Substitutions in a nanobody against a cytochrome b5 domain

The surface this nanobody covers is a largely nonpolar patch on a cytochrome b5 heme-binding domain-containing protein from Triparma laevis. It runs from leucine and phenylalanine side chains near the N-terminus, across short helices and a glycine-rich turn, to a loop bearing a histidine.

Target sequence: MQLDTLVLGFGLMDWNRLKQSSKDLPQLRGTGLKNYTLEEVRNHKSLHDCWIVLRGVVYNVSAYLAYHPGGSRIIEKFAGEECTEEFDKYHQWVNIEGLVGVLKVGFIAKK

Starting nanobody: QVQLVESGGGSVQAGGSLRLSCAASGSVLRNYPLAWFRQAPGKGREGVAVIVGIIKYVDAVKGRFTISQDNAKNTLYLQMNSLKPEDTAMYYCAARSDIGPGFTLSASQGGWYWGQGTQVTVSS

In silico complex, binder last:
Amino acid sequence: MQLDTLVLGFGLMDWNRLKQSSKDLPQLRGTGLKNYTLEEVRNHKSLHDCWIVLRGVVYNVSAYLAYHPGGSRIIEKFAGEECTEEFDKYHQWVNIEGLVGVLKVGFIAKK
Amino acid sequence: QVQLVESGGGSVQAGGSLRLSCAASGSVLRNYPLAWFRQAPGKGREGVAVIVGIIKYVDAVKGRFTISQDNAKNTLYLQMNSLKPEDTAMYYCAARSDIGPGFTLSASQGGWYWGQGTQVTVSS
């Protein structure tokens, strides 16, 4: 294991450390989780304000993009969109709650 | 395409402050990873700070430097406080069109667009 204390790291261990040391990664700023329509989620498509929907849950994944092993472009494709089917194609073994549970901003509203 | 123009470098005594500016397009500021790098004489170009959905700093500058952006002014900033002689370097504004697989804040990774650099000299 190479010590990496002088180089800025974006690996999975660095992500786990960030989750443990940070208080508001999804930038809720004191608001609680809310219900959103897909139309509202579609307003969040930039690199620095990137929301996705997974299994009815809305996440602000901006803080995670640099730590994603496959790069951010795959995630950014689904900015402002539902991505459950595509996510499951490549990540069916991933513990989603463990990985990005701290990034929840809300849920997709009922029809 | 991507144009980055730094300004604000200069000479300052140890303990002083400088603010570097980087003019960039609004599209770049909204949609690109943004960073400052520096290169001391005889050294490689090293990362200093990055905005990539979150803000991160290398340990050497943490608590002293602040990266920020003002999208209304199309400008990326690096506020440098408590400057030390070791901070003497050419400072570069940088942007990257995406966050590729295995992203690191490393000049050798490729894919960075660079400004021309602005010199910061800190004397004791």
């Amino acid at each position: 294991m190479q010590l990496d204390t002088l180089v800025l790291g974006f690996g999975l261990m660095d992500w786990n450390r960030l989750k443990q040391s940070s208080k508001d990664l999804p930038q809720l700023r004191g608001t609680g989780l809310k219900n959103y329509t897909l139309e509202e989620v579609r307003n969040h498509k930039s690199l620095h304000d990137c929301w996705i929907v997974l299994r009815g849950v809305v996440y602000n994944v901006s803080a995670y993009l640099a730590y994603h092993p496959g790069g951010s472009r795959i995630i950014e494709k689904f900015a402002g969109e539902e991505c459950t089917e595509e996510f499951d194609k490549y990540h069916q073994w991933v513990n989603i709650e463990g990985l990005v549970g701290v990034l929840k901003v809300g849920f997709i509203a009922k029809k | 395409q991507v144009q980055l123009v730094e300004s604000g470098g200069g000479s300052v005594q140890a303990g002083g402050s400088l603010r570097l500016s980087c003019a960039a397009s609004g599209s770049v500021l909204r949609n690109y990873p943004l960073a400052w790098f520096r290169q001391a004489p005889g050294k490689g170009r090293e990362g200093v700070a990055v905005i990539v959905g979150i803000i991160k700093y290398v340990d050497a500058v943490k608590g002293r430097f602040t990266i920020s952006q003002d999208n209304a002014k199309n400008t990326l900033y690096l506020q440098m406080n408590s400057l030390k002689p070791e901070d003497t370097a050419m400072y570069y504004c940088a942007a990257r069109s995406d966050i590729g697989p295995g992203f690191t804040l490393s000049a050798s990774q490729g894919g960075w667009y660079w400004g021309q650099g602005t010199q910061v000299t800190v004397s004791s």

Every structure and every verdict on binding here is computed, not measured. Numbering is sequential along each chain and follows no antibody scheme.

At the start, the binder's CDR1 and CDR2 loops meet target L47 and H48, and CDR2 also covers target F10, A63, A66 and Y67. CDR3 lies along target L65 to R73 and reaches L8 and F10. Each step alters the running best, initially this starting design.

Step 1. Introducing V52Y + I99L into the binder sharply lowers its predicted affinity for the target. V52 in CDR2 rests on target F10 and A66, while I99 in CDR3 fits against target L65, A66 and S72. The variant has no reliable docked structure. Tyrosine may be too bulky, or leucine may branch in the wrong place, but the effects cannot be separated.

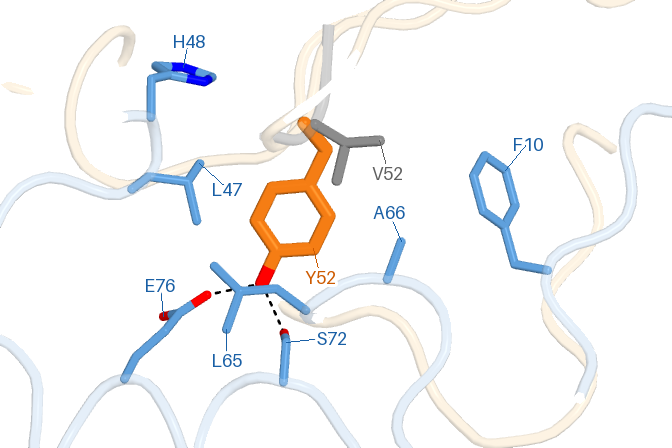
V52Y near target F10, L47 and A66, with the old side chain gray, the new one orange and target residues blue. The close-ups each come from a single predicted structure, whose polar contacts are dashed; a bond that most other predictions lack is treated as absent in the text.

Step 2. If I54A + V58T + L105Y goes ahead, the running best is predicted to remain the better binder by far. In CDR2, I54 lies against target A63 and Y67, and V58 grazes target L8, which L105 in CDR3 covers. The variant's placement is uncertain. Alanine removes nonpolar bulk and the other substitutions add hydroxyls, any of which could suit this greasy surface poorly.

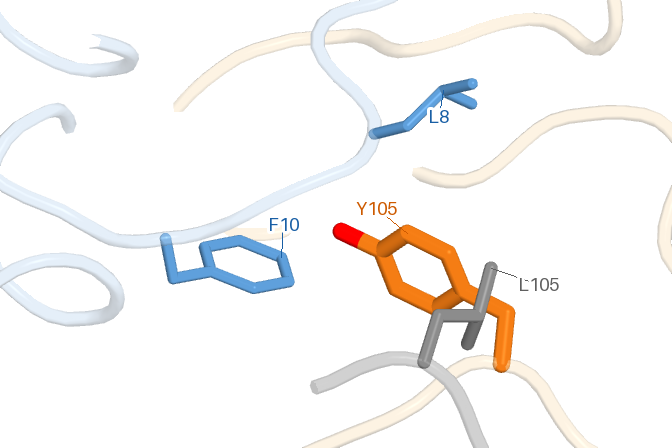
L105Y beside target L8 and F10.

Step 3. I54V + Y57F + F103E weakens predicted binding to the target. Valine shortens the side chain on target A63 and Y67, while Y57 in CDR2 only brushes target L8. In CDR3, glutamate replaces a ring resting on target F10. A charge there seems a likely liability, though no dependable model of the complex emerges and no substitution is isolated.

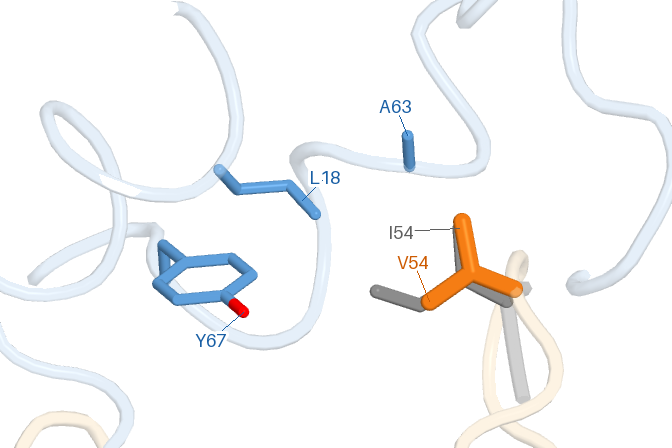
I54V with target L18, A63 and Y67.

Step 4. L29A, within the binder's CDR1, disfavors binding in the prediction. L29 scarcely reaches target H48, yet the alanine variant cannot be placed with confidence. So slight a contact does not explain the loss; the leucine may instead support the loop's shape.

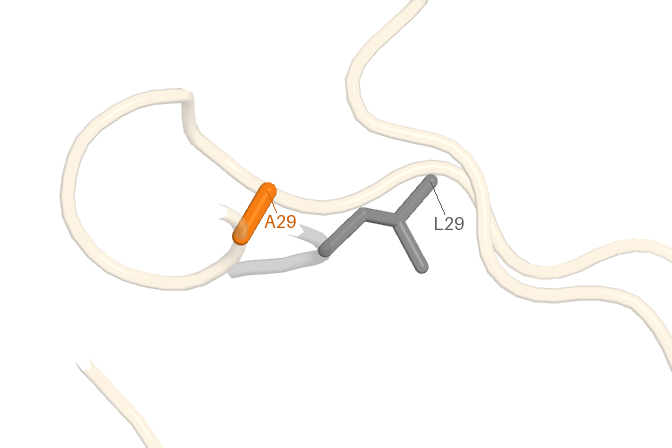
L29A, with no target residue near enough to be drawn.

Step 5. In this binder, K56R boosts predicted binding. Both side chains lie against target F10 from CDR2, so the contacts alone do not explain the gain. Arginine keeps the positive charge and ends in a flat group that may sit better on an aromatic ring. K56R is carried forward into the running best.

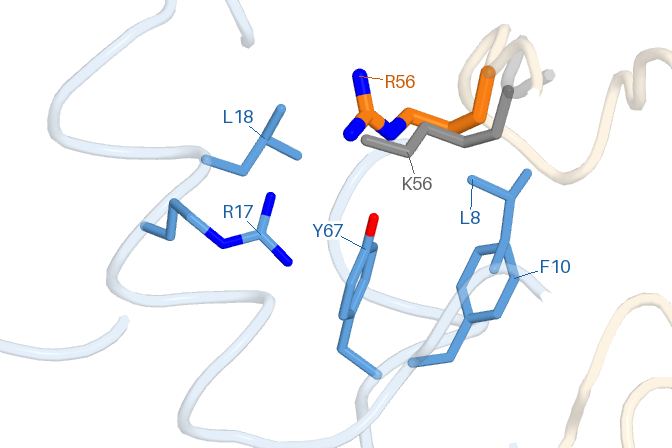
K56R among target L8, F10, L18 and Y67.

Step 6. For R30K + L105G, computed binding deteriorates steeply relative to the running best. R30 in CDR1 only skims target S46, L47 and H48, and lysine preserves its charge. Glycine removes the side chain covering target L8 and may loosen CDR3, making it the likelier cause. The variant finds no convincing position on the target.

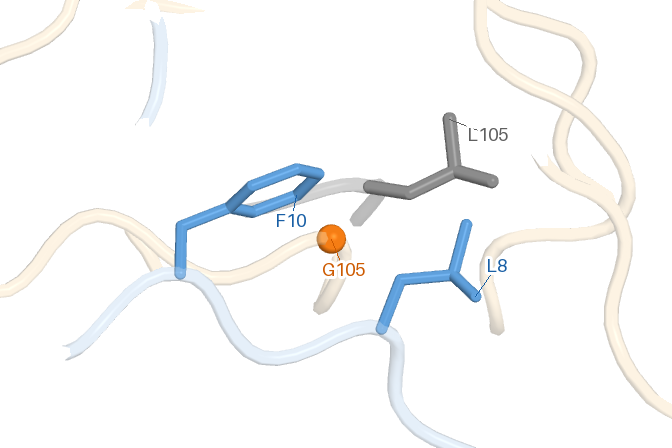
L105G next to target L8 and F10.

Step 7. Introducing L105S greatly lowers the binder's predicted affinity. The leucine's contact with target L8 gives way to a complex too uncertain to interpret. Because this substitution stands alone, it shows that position 105 matters, probably because small, polar serine cannot cover a nonpolar patch.

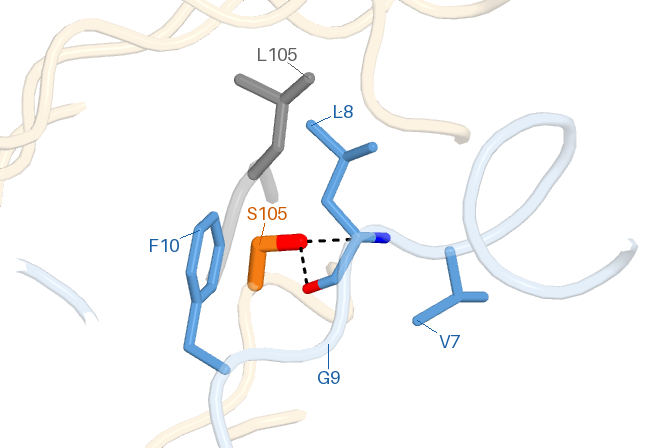
L105S with target V7, L8, G9 and F10.

Step 8. If R30K + G100P + L105F goes ahead, the running best is expected to be outperformed. K30 skims the same target loop as the arginine did, and P100 in CDR3, like the glycine, barely meets target G71. F105 keeps the contact with target L8 and extends to F10. Wider nonpolar coverage is a plausible explanation, as is a loop stiffened by proline, but neither is tested alone. All three substitutions join the running best.

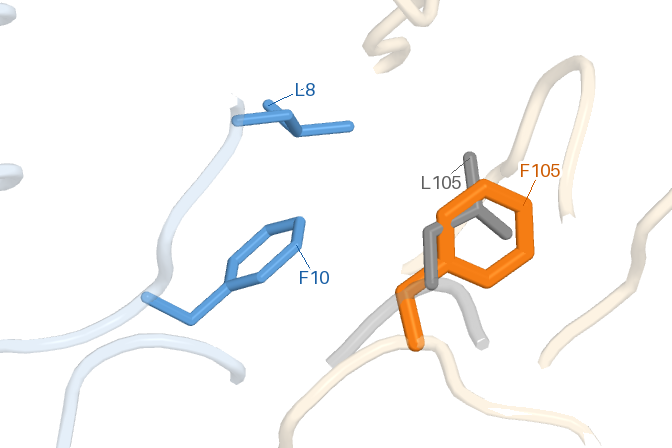
L105F alongside target L8 and F10.

Step 9. I54V + P101A + F105R severely weakens modelled binding. I54, which now touches target L18 and A63, keeps only A63 as valine. In CDR3, P101 spans target G70 and G71, but alanine reaches only G70. R105 holds target L8 and lets go of F10. The binder also shifts, losing the Y32 backbone hydrogen bond to target H48 and the R56 contact with target F10. Thinner packing at several points probably adds up.

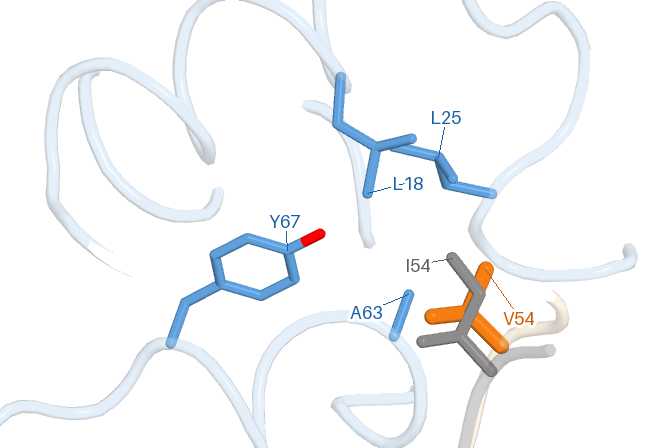
I54V near target L18, L25, A63 and Y67.

Step 10. G53D + R56Q + F103Y, within CDR2 and CDR3, is predicted to disfavor binding strongly. In the running best, the G53 backbone hydrogen-bonds to target H48, R56 lies on target L8 and F10 and hydrogen-bonds to Y67, and F103 rests on target F10. No trustworthy arrangement is found for the variant. Crowding by aspartate, glutamine's shorter reach or tyrosine's added hydroxyl could each contribute.

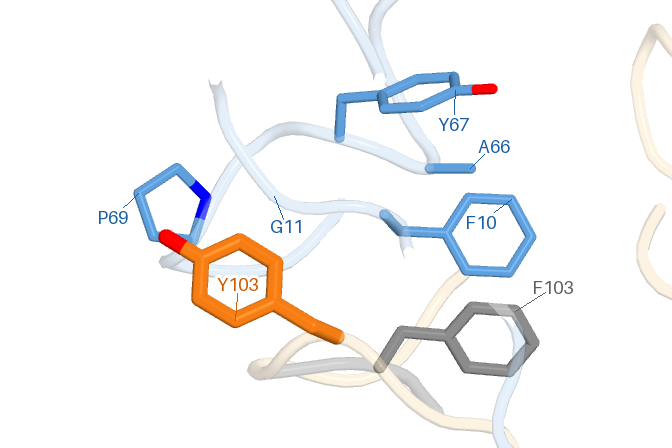
F103Y with target F10, A66, Y67 and P69.

Step 11. In this binder, Y32D + V52F reduces predicted binding. The backbone hydrogen bond from CDR1 position 32 to target H48 fades to a glancing contact. F52 leaves the valine's partners, target F10 and A66, for L47, L65 and S72. Meanwhile, binder P33 and I99 lose target L47, and I99 also loses L65. The ring appears to displace its neighbors, which would fit the tyrosine in step 1, although aspartate may share the blame.

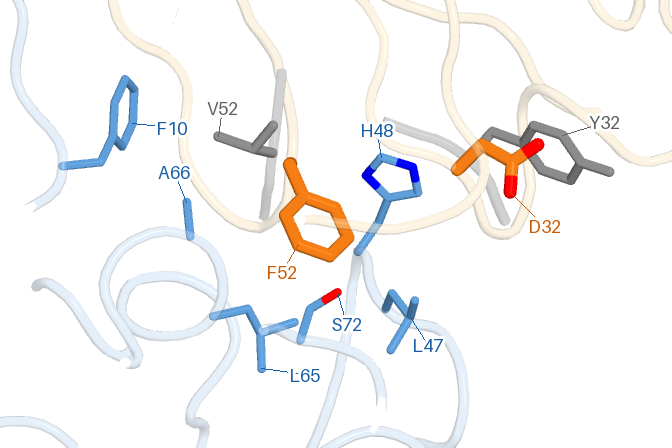
V52F + Y32D around target F10, L47, H48, L65 and S72.

Step 12. With Y32R + R96K, computed binding improves on the running best. R32 retains the backbone hydrogen bond to target H48, and CDR3 position 96 has no lasting target contact before or after. Nearby, binder N31 settles against target S46 and L47 and hydrogen-bonds to the L47 backbone. In exchange, I54 leaves target L18, D98 stops packing on target R73 but keeps its salt bridge, and the I99 backbone loses a hydrogen bond to the target S72 side chain. The gain may come indirectly, from a better seated CDR1. Both substitutions are carried forward.

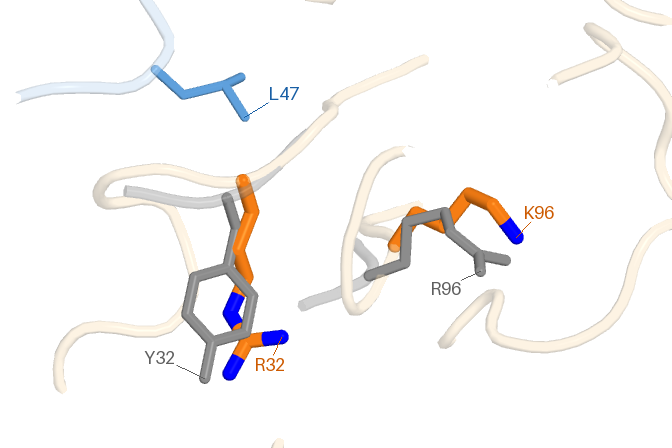
Y32R + R96K, shown with target L47.

Step 13. Introducing R56Y lowers predicted affinity considerably. Tyrosine keeps the arginine's contacts with target L8 and F10, and adds packing and a hydrogen bond with Y67. Binder D98 also packs on target R73 again. However, N31 loses its packing on target L47, F103 leaves target A66, and G102 loses a backbone hydrogen bond with target P69. The rigid ring seems to make its local gains at the expense of the other loops.

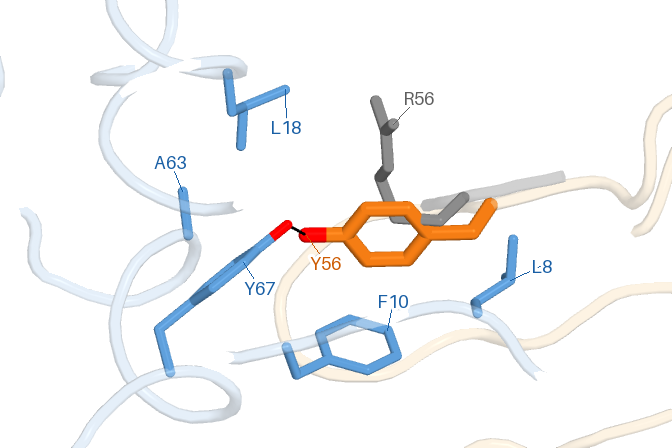
R56Y among target L8, F10 and Y67.

Step 14. If G53R goes ahead, the running best is predicted to stay far ahead as a binder. The G53 backbone hydrogen-bonds to target H48 and to the backbone of A63. Arginine trades these bonds for packing on target H48, S62 and A63, and binder N31 comes away from target S46. Glycine probably permits a close approach that a side chain obstructs, consistent with the aspartate in step 10.

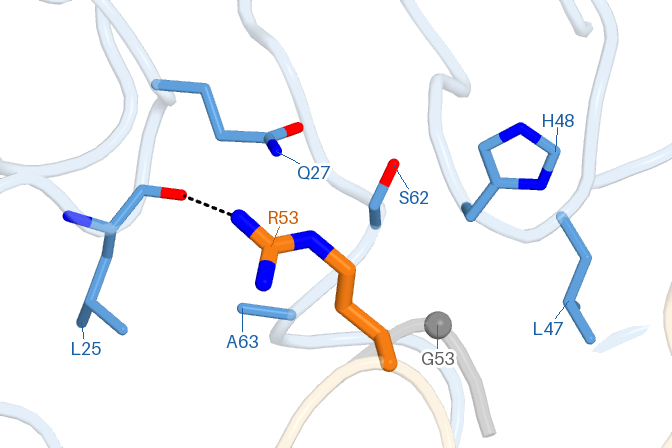
G53R near target H48, S62 and A63.

Step 15. D59E leaves predicted binding about unchanged. D59 in CDR2 touches target L6, whereas glutamate makes no persistent contact, suggesting that this peripheral touch contributes little. The running best keeps D59.

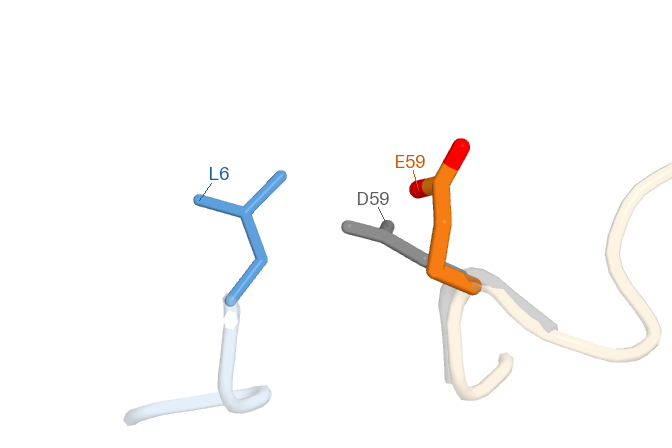
D59E beside target L6.

Step 16. D98E + I99P + P101G, within CDR3, heavily disfavors modelled binding. D98 forms the salt bridge with target R73, and P101 covers target G70 and G71. I99 contacts target L47, L65, A66 and S72 and shares a backbone hydrogen bond with S72. The variant cannot be docked reliably. Proline has no backbone NH to donate, glycine removes the ring, and glutamate lengthens the salt bridge's reach, so each may disturb this stretch.

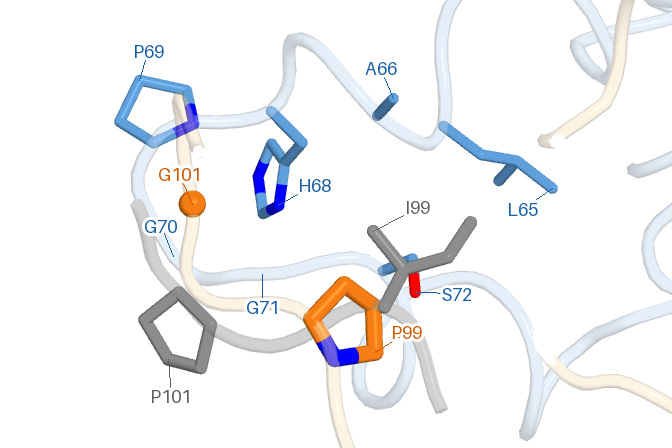
I99P + P101G along target L65, A66, G70, G71 and S72.

The overall best is the design from step 12, carrying R30K + Y32R + K56R + R96K + G100P + L105F. It is predicted to bind far better than the start, with a confidently modelled interface.

Final nanobody: QVQLVESGGGSVQAGGSLRLSCAASGSVLKNRPLAWFRQAPGKGREGVAVIVGIIRYVDAVKGRFTISQDNAKNTLYLQMNSLKPEDTAMYYCAAKSDIPPGFTFSASQGGWYWGQGTQVTVSS

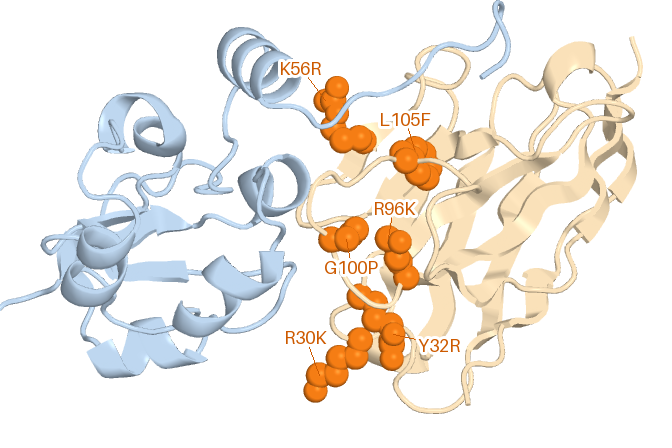
The final complex, with the target pale blue, the binder pale orange and side chains that differ from the start as orange spheres.

For this target, the predictions favor nonpolar coverage of the patch around its F10, supplied by binder V52, F103 and F105. They favor arginine over lysine or tyrosine at binder position 56, beside target L8 and F10, and glycine at 53, where the backbone meets target H48 and A63. Binder N31 and the backbone of R32 hold the target's S46 to H48 loop, supported perhaps by L29. The best models also keep I54 on target A63, I99 against target L47, L65, A66 and S72, P101 on the glycine-rich turn, and D98 paired with target R73, though these are only varied in combination.

The predictions argue most directly against serine at 105, alanine at 29, arginine at 53 and tyrosine at 56. Less certainly, they disfavor rings at 52, smaller side chains at 54 and 101, and polar groups at 103. Added contacts appear to help only when the neighboring packing and backbone hydrogen bonds largely survive.